The target is acylphosphatase from Enterococcus: MKMHLNVTGRVQGVGFRYTTYQIAIEIGLTGTVKNEDDGSVTIEAVGTKEQLDEFLEKLNKPKNSFARVDHIQQYEDPSITDFKQFKVVY

The starting antibody Fv, numbered sequentially along each chain: VH: EVQLVESGGGLVQPGGSLRLSCAASGFTISSYPMTWVRQAPGKGLEWVSVIFIDGGTSYADSVKGRFTISRHNSKNTLFLQMNSLRAEDTAVYYCARMEDPMGMDVWGQGTTVTVSS VL: DIQMTQSPSSLSASVGDRVTITCRASQSVYNFLNWYQQKPGKAPKLLIFAASNLQTGAPSRFSGSGSGTDFTLTISSLQPEDFATYYCQQPSKNDKITFGQGTKLEIK

Computed backbone of the complex, before any changes:
């Protein structure tokens, strides 16, 4: 299953990409996480439905109190390439 | 080439006001959380305030209600307005940039504030 | 509120020694813990971020470990330029940024 996520809120400069990377590694997802110029964070994630459901649950509850997730726009995107690992894109 | 330079420190009486400036070069301050950290003579580091990319702010309890952090994006400059100054506010004040994942990776050289009668 | 307690407050060591400095948080900070080095008259310098990641440009003899409440900074072989004060810092718990009280490392 290949998912495109766009996360809005206070998510840049508060460790969110690093936290996203850690969650993805713990679950076993592949993909990318990237800061966008509009202040949002875009994630492309590949895994099972169960893995992606767990990922979304953990993303919505950031452990860093300065980070705040306001909204996660999500959709399945079959055009997402297969990844060998999960990377932070700069 | 990334640099922060503080200014505006000086001698001020208790109850007085002072405005610190922090000029940034080599990066855009609105793209990073920016912080103030102070150090009293012979003491450790104490966080003062942060302004996040979205413009939200947070303050240490010891300065809440007296200090205001702000930025002027077109001037690429961070400010700390300090009101109702007390002797315990005497310190070197540093500005710093926060970089993901939340390290203070660039610091200025500091500006000294002395609050004394 | 969260307290960050470093141990020891000061220590003396010789060039070549293995040095260990600890930091304890009064509440879990997960892995959100940074280490800074400060030399007299200078601004602090980031060494370690997120408990165990070496900052670009920091010497490889520095390492960090731990999670939750107990963290360690290690210098594998002390060099003359490592005599400084070291601070741990949590960057976000309870809407606060908190430093430890510092550990002064002196030459023996």
């Amino acid at each position: 299953m290949k998912m495109h996520l766009n996360v809005t809120g206070r998510v840049q400069g508060v460790g969110f990409r690093y936290t996203t990377y850690q969650i993805a590694i713990e679950i076993g997802l592949t993909g990318t996480v990237k800061n966008e110029d509009d202040g949002s964070v875009t994630i492309e994630a590949v895994g099972t439905k169960e893995q992606l459901d767990e990922f979304l649950e953990k993303l919505n509850k950031p452990k860093n109190s300065f980070a705040r997730v306001d909204h996660i726009q999500q959709y399945e995107d079959p055009s997402i390439t297969d990844f060998k690992q999960f990377k932070v894109v700069y | 080439e990334v640099q922060l330079v503080e200014s505006g420190g000086g001698l001020v009486q208790p109850g007085g006001s002072l405005r610190l400036s922090c000029a940034a070069s080599g990066f855009t301050i609105s793209s990073y959380p920016m912080t103030w950290v102070r150090q009293a003579p012979g003491k450790g580091l104490e966080w003062v305030s942060v302004i996040f990319i979205d413009g939200g702010t947070s303050y240490a309890d010891s300065v809440k209600g007296r200090f205001t952090i702000s930025r002027h994006n077109s001037k690429n400059t961070l400010f700390l307005q300090m009101n109702s100054l007390r002797a315990e506010d005497t310190a070197v004040y540093y500005c710093a940039r926060m970089e993901d994942p939340m390290g203070m990776d660039v610091w200025g050289q500091g500006t000294t504030v002395t609050v004394s009668s | 509120d969260i307290q960050m307690t470093q141990s020891p407050s000061s220590l003396s060591a010789s060039v070549g020694d293995r040095v260990t400095i600890t930091c304890r948080a009064s509440q879990s900070v997960y892995n959100f813990l940074n280490w800074y080095q400060q030399k007299p008259g200078k601004a602090p310098k980031l060494l370690i971020f997120a408990a165990s990641n070496l900052q670009t440009g920091a010497p490889s003899r520095f390492s960090g470990s731990g999670s939750g409440t107990d963290f360690t900074l290690t210098i594998s072989s002390l060099q003359p330029e490592d005599f400084a004060t070291y601070y741990c810092q949590q960057p976000s718990k309870n809407d606060k940024i908190t430093f430890g009280q510092g550990t002064k490392l002196e030459i023996k």

Nothing here is measured in an assay; all structures and effects on binding are a model's predictions.

## Round 1

What does arginine in place of heavy-chain Gly56, in CDR-H2, do?

It is predicted to impair binding severely. The glycine only grazes the target's Arg10, and the model cannot place the variant reliably. A long, positive side chain may crowd and repel that arginine. The starting design stays.

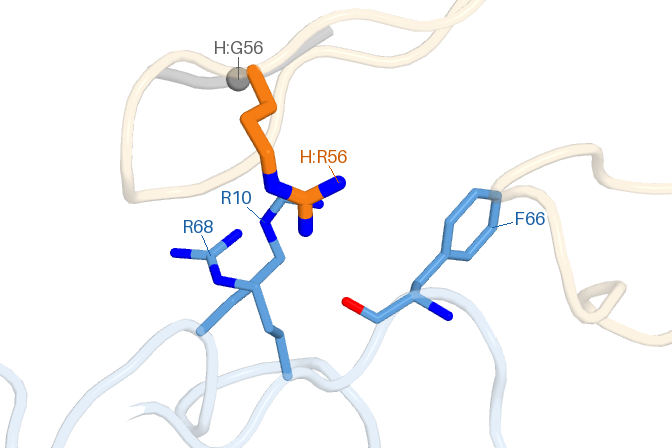
Arginine in place of heavy-chain Gly56, overlaid on the earlier pose, with the old residue gray, the new orange, and target Arg10, Phe66 and Arg68 blue. Throughout, dashed lines are the polar contacts of just the one model drawn; the discussion ignores those that don't recur across predictions.

## Round 2

How does the design fare with aspartate in place of heavy-chain Phe52 and tyrosine in place of light-chain Phe32?

It is far less likely to bind, by the model. Heavy-chain Phe52 rests against the target's Arg10, Val14 and Phe66, and light-chain Phe32 against its Asn64. The variant has no dependable structure. Putting a charge against a hydrophobic patch is plausibly costly, but neither swap is tested alone.

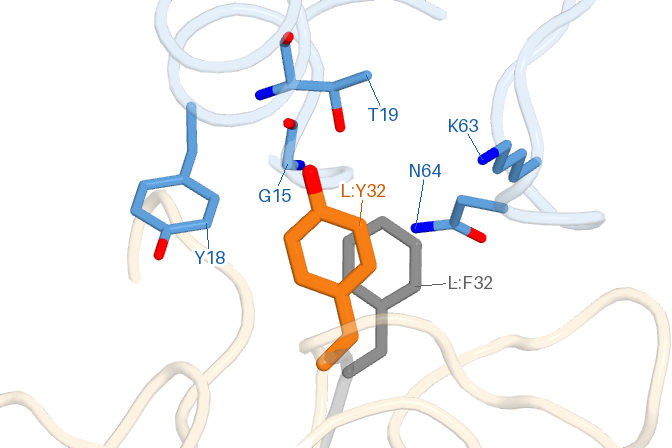
Tyrosine in place of light-chain Phe32, overlaid on the earlier pose near target Tyr18, Lys63 and Asn64.

## Round 3

What follows from aspartate in place of light-chain Asn31 and glycine in place of light-chain Ser92?

The pair is expected to enhance affinity, and both swaps are carried forward. In CDR-L1, Asp31 keeps the hydrogen bond to the target's Tyr18, packs against that residue and adds a bond to its Gln22. In CDR-L3, Gly92 gives up serine's contacts with target Asn64 and Phe66 but gains a backbone-to-backbone hydrogen bond with Ser65. Heavy-chain Asp100 also gains a bond to the backbone of target Val14. Either swap could supply the benefit.

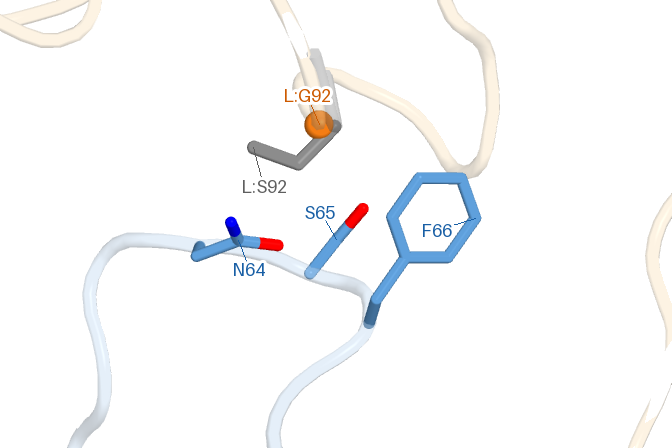
Glycine in place of light-chain Ser92, beside target Asn64, Ser65 and Phe66.

## Round 4

What happens with aspartate in place of heavy-chain Gly56 and serine in place of light-chain Gly92?

Together they are expected to reduce affinity relative to the best design so far. Asp56 forms a salt bridge with the target's Arg10, but heavy-chain Asp54 and Ser58 lose their packing against target Arg10 and Phe66, respectively. Ser92 touches Phe66 again while losing the backbone-to-backbone bond with target Ser65. The new salt bridge apparently cannot offset the losses.

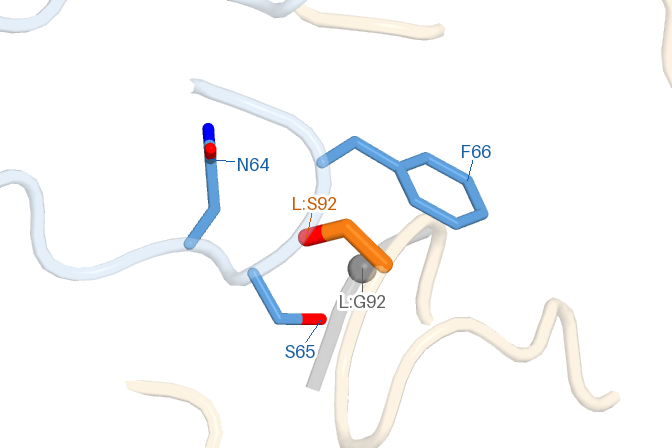
Serine in place of light-chain Gly92, with target Asn64, Ser65 and Phe66.

## Round 5

How does CDR-H2 respond to leucine in place of heavy-chain Ile53 and asparagine in place of heavy-chain Asp54?

These swaps are predicted to impair binding greatly. Ile53 lies against the target's Gln12, and Asp54 forms a salt bridge with its Arg10. No trustworthy pose emerges for the variant. Neutral asparagine cannot preserve the charge pairing, though leucine's different branching may matter too.

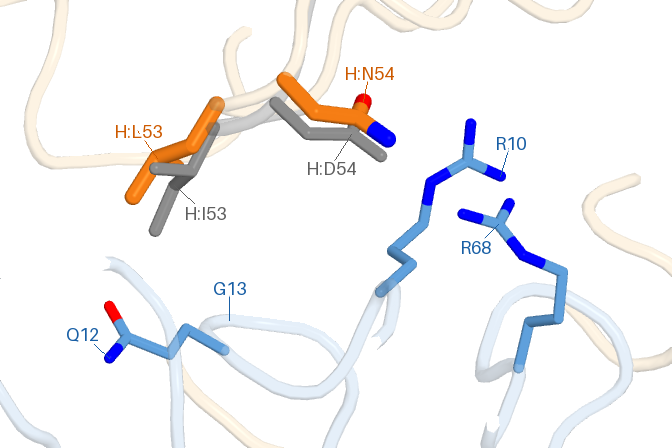
Leucine and asparagine in place of heavy-chain Ile53 and Asp54, overlaid on the earlier pose near target Arg10, Gln12 and Arg68.

## Round 6

What about tryptophan in place of heavy-chain Asp54 with tyrosine in place of light-chain Gly92?

By the model, this variant is much less likely to bind, and its position on the target is uncertain. It removes the acid paired with the target's Arg10 and adds a large ring where the light-chain backbone bonds to target Ser65. Lost charge and crowding are both reasonable suspects.

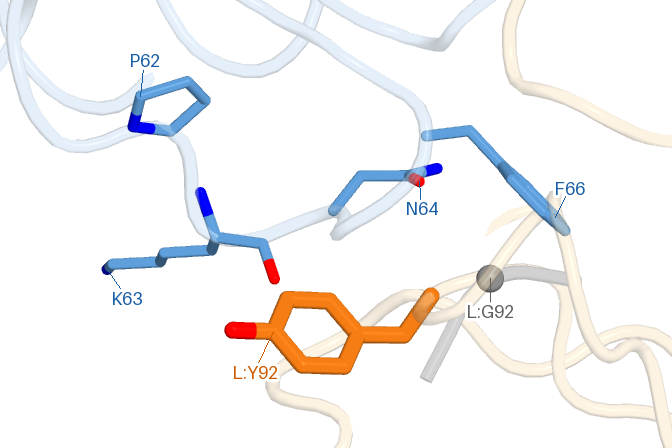
Tyrosine in place of light-chain Gly92, overlaid on the earlier pose near target Lys63, Asn64 and Phe66.

## Round 7

What is the effect of glycine in place of heavy-chain Asp54 and leucine in place of light-chain Phe32?

The combination is expected to reduce affinity. Gly54 makes no lasting contact, so the salt bridge and packing with the target's Arg10 disappear. Leu32 leans on target Tyr18, as the phenylalanine does in the best design so far. That suggests the missing acid is the larger cost, without isolating it.

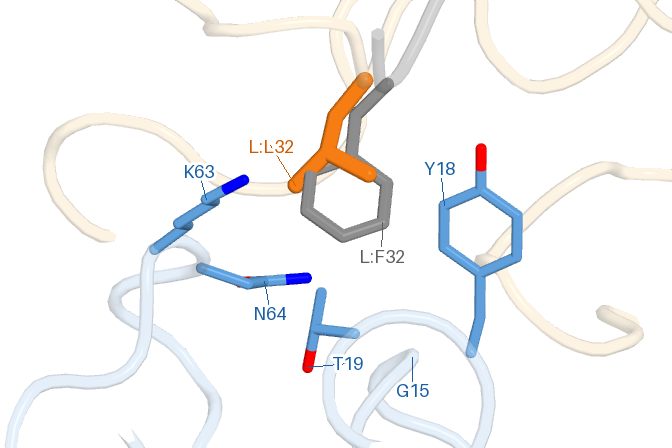
Leucine in place of light-chain Phe32, near target Tyr18, Lys63 and Asn64.

## Round 8

How do tyrosine in place of heavy-chain Pro33 and glutamine in place of light-chain Ala50 play out?

They are predicted to impair binding sharply. Pro33, in CDR-H1, sits against the target's Gly13, and Ala50, in CDR-L2, against its Tyr18. Both replacements are larger and may not fit, although the model yields no reliable complex to confirm this.

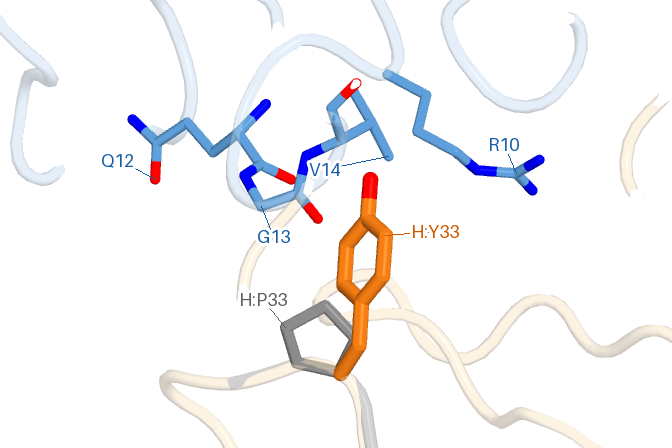
Tyrosine in place of heavy-chain Pro33, overlaid on the earlier pose near target Gln12, Gly13 and Val14.

## Round 9

What comes of leucine in place of heavy-chain Pro101, in CDR-H3?

This swap is predicted to improve binding and joins the best design so far. Leucine packs against the target's Tyr18, as proline does. Neighboring heavy-chain Asp100 trades several contacts along target Gly13 to Gly15 for a backbone-to-backbone hydrogen bond with Gly15, and light-chain Phe32 reaches target Lys63. Leucine may relax the loop while still offering Tyr18 a hydrophobic surface.

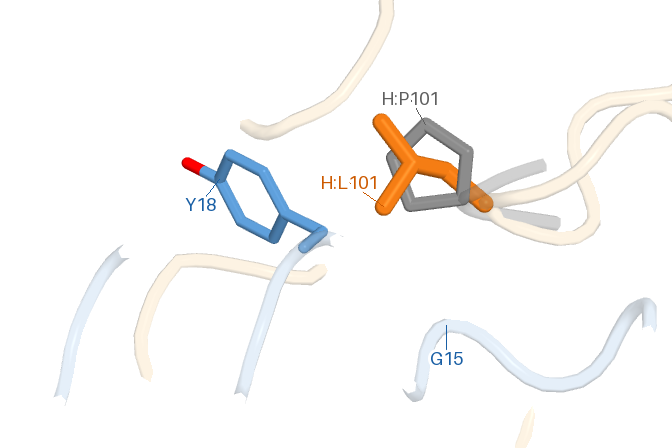
Leucine in place of heavy-chain Pro101, beside target Gly15 and Tyr18.

## Round 10

What happens with alanine in place of both heavy-chain Gly56 and heavy-chain Leu101?

The two swaps are expected to reduce affinity substantially. Ala56, like glycine, only brushes the target's Arg10. Ala101 no longer reaches target Tyr18, and light-chain Asp31 and Phe32 lose their hold on that residue too. The shorter side chain at 101 probably undermines this cluster, though Ala56 may contribute.

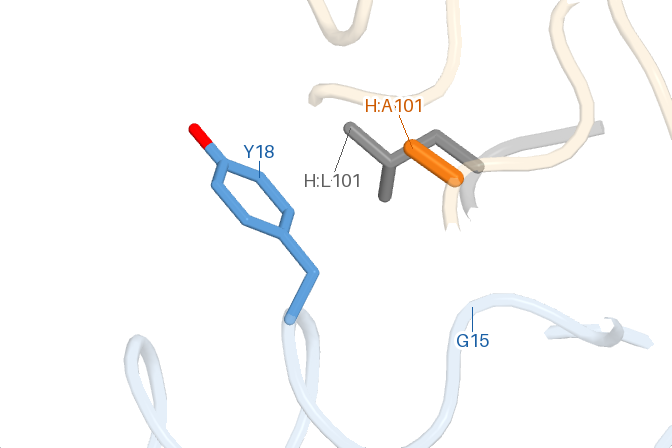
Alanine in place of heavy-chain Leu101, with target Gly15 and Tyr18.

## Round 11

How does CDR-H3 take histidine in place of heavy-chain Glu99 and leucine in place of heavy-chain Met102?

The variant is less likely to bind, by the model. Either residue at 99 just skims the target's Gly13. Methionine spans target Val14 and Phe66, whereas leucine reaches only Val14. The shorter reach could explain the result, as could the loss of glutamate's charge.

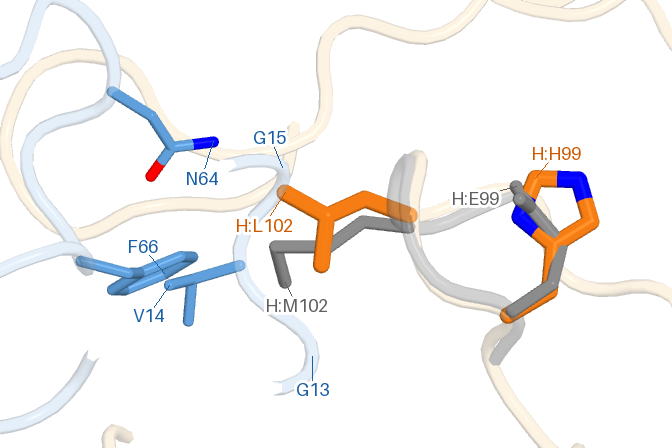
Histidine and leucine in place of heavy-chain Glu99 and Met102, near target Gly13, Val14 and Phe66.

## Round 12

What does lysine in place of heavy-chain Glu99 do on its own?

It is predicted to impair binding severely. Glutamate hardly meets the target's Gly13 and lysine makes no stable contact, so direct contacts do not explain the size of the effect. The acid might support the loop's shape or complement the target's nearby positive charge.

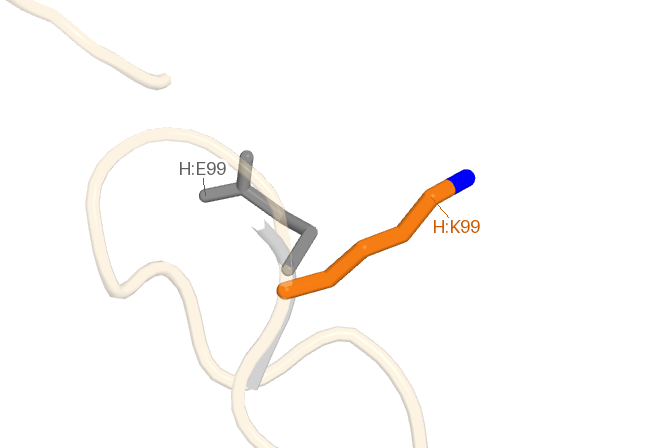
Lysine in place of heavy-chain Glu99, with no target residue close enough to draw.

## Round 13

What results from leucine in place of heavy-chain Phe52 and asparagine in place of light-chain Lys93?

The design becomes far less likely to bind, by the model. Leu52 still meets the target's Arg10 and Phe66 but misses Val14. Heavy-chain Met102 loses Val14 and Phe66, and heavy-chain Leu101 loses target Tyr18, although other residues gain contacts with target Gly13. Light-chain position 93 stays marginal, so the likelier cause is the missing aromatic ring, which may organize the hydrophobic center.

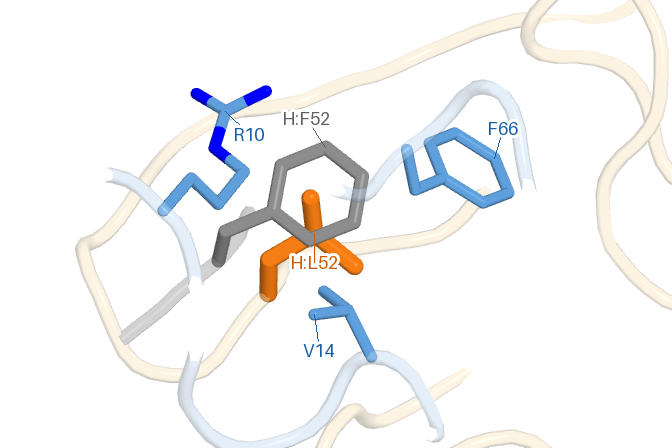
Leucine in place of heavy-chain Phe52, with target Arg10, Val14 and Phe66.

## Round 14

What about valine in place of light-chain Asp31 with glutamate in place of light-chain Lys93?

This pair is expected to reduce affinity. Valine still lies against the target's Tyr18, but its side chain cannot hydrogen-bond to Tyr18 or Gln22. Glu93, like lysine, scarcely reaches target Ser65, yet adjacent light-chain Gly92 loses its backbone-to-backbone bond to that serine. Lost hydrogen bonds in either loop could be responsible.

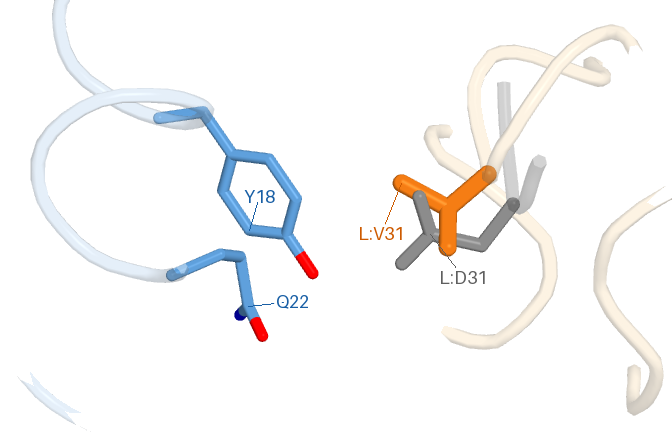
Valine in place of light-chain Asp31, beside target Tyr18 and Gln22.

## Round 15

How does the design fare with tryptophan in place of heavy-chain Phe52 and glutamine in place of light-chain Lys93?

Predicted binding is essentially unchanged, and neither swap is kept. Tryptophan covers the same target residues as phenylalanine: Arg10, Val14 and Phe66. Gln93 adds a hydrogen bond to the backbone of target Lys63, while heavy-chain Met102 shifts from target Phe66 to Asn64. Set beside aspartate and leucine, this suggests that position 52 suits an aromatic ring.

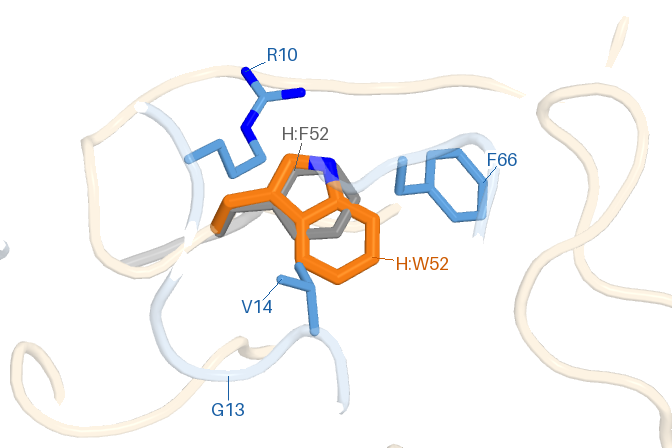
Tryptophan in place of heavy-chain Phe52, with target Arg10, Val14 and Phe66.

## Round 16

What is the effect of glutamate in place of light-chain Gly92?

The swap is predicted to impair binding. Glutamate keeps the backbone bonds to the target's Ser65 and adds packing against its Asn64, while light-chain Phe32 loses target Lys63. These contacts explain little, but together with the serine and tyrosine variants, the result suggests that this position favors having no side chain.

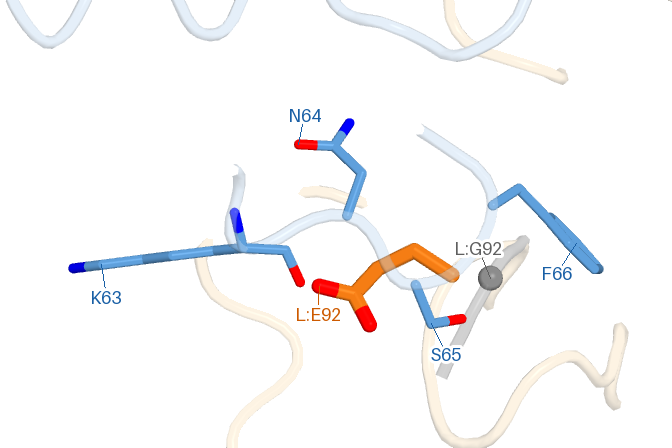
Glutamate in place of light-chain Gly92, near target Lys63, Asn64 and Ser65.

## Round 17

What follows from glutamate in place of heavy-chain Asp54?

It is expected to reduce affinity. Glutamate retains the packing and salt bridge with the target's Arg10 and even adds a bridge to its Arg68, while light-chain Phe32 slips off target Lys63. The contacts give no clear reason for the decline; the longer, more flexible acid may cost more to hold in position.

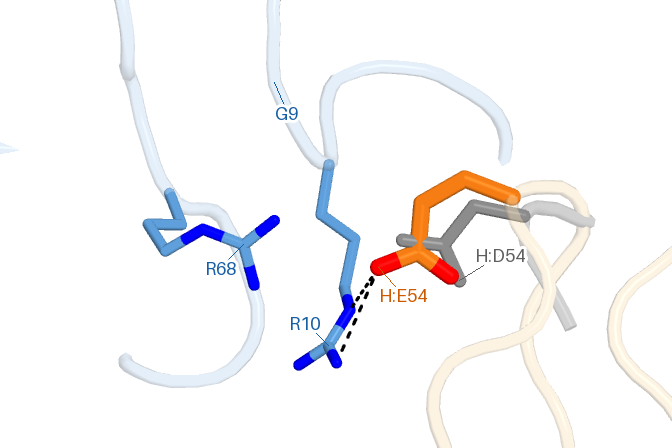
Glutamate in place of heavy-chain Asp54, beside target Arg10 and Arg68.

## Round 18

How does CDR-L3 respond to valine in place of light-chain Pro91 and tyrosine in place of light-chain Lys96?

The variant is more likely to bind, by the model, and both swaps are kept. Proline only grazes the target's Asn64 and Phe66, whereas valine packs against Phe66. Tyr96, like lysine, remains at the fringe of that ring. Better hydrophobic contact may help, as may removing a positive charge, but the two effects cannot be separated.

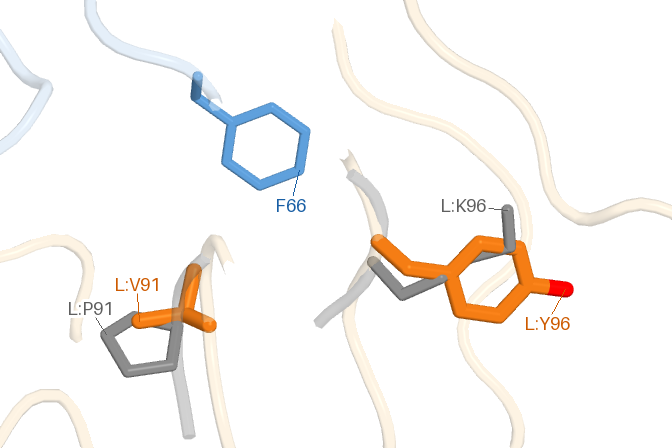
Valine and tyrosine in place of light-chain Pro91 and Lys96, near target Phe66.

## What the predictions favor

The best design overall comes from round 18 and is far more likely to bind than the start, by the model, with a confidently predicted interface. It carries heavy-chain Leu101 and light-chain Asp31, Val91, Gly92 and Tyr96.

Its sequence: VH: EVQLVESGGGLVQPGGSLRLSCAASGFTISSYPMTWVRQAPGKGLEWVSVIFIDGGTSYADSVKGRFTISRHNSKNTLFLQMNSLRAEDTAVYYCARMEDLMGMDVWGQGTTVTVSS VL: DIQMTQSPSSLSASVGDRVTITCRASQSVYDFLNWYQQKPGKAPKLLIFAASNLQTGAPSRFSGSGSGTDFTLTISSLQPEDFATYYCQQVGKNDYITFGQGTKLEIK

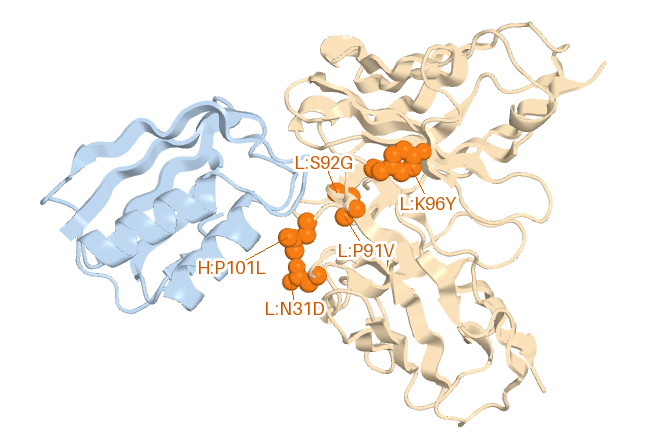
The final complex, with the target pale blue, the binder pale orange and side chains that differ from the start as orange spheres.

The predictions favor a hydrophobic center over the target's Val14 and Phe66: an aromatic ring at heavy-chain 52, methionine at heavy-chain 102, and light-chain Val91 and Ile97. The target's helical Tyr18 suits leucine at heavy-chain 101, supported by light-chain Asp31, which hydrogen-bonds to both Tyr18 and Gln22.

Around that center, they favor short acids facing the target's arginines, with heavy-chain Asp54 at Arg10 and Arg68, and heavy-chain Asp100 at Arg17. Backbone hydrogen bonds hold the target's loops, linking heavy-chain Asp100 to Gly15 and light-chain Gly92, Asn94 and Asp95 to Ser65.

Single swaps argue against lysine at heavy-chain 99 and glutamate at heavy-chain 54 or light-chain 92. Less directly for most positions, paired swaps argue against removing the ring at heavy-chain 52 or the acid at 54, shrinking heavy-chain 101, or enlarging heavy-chain Pro33 and light-chain Ala50. Heavy-chain Gly56 is best left alone, since every variant that replaces it is predicted to bind less well, even one that adds a salt bridge.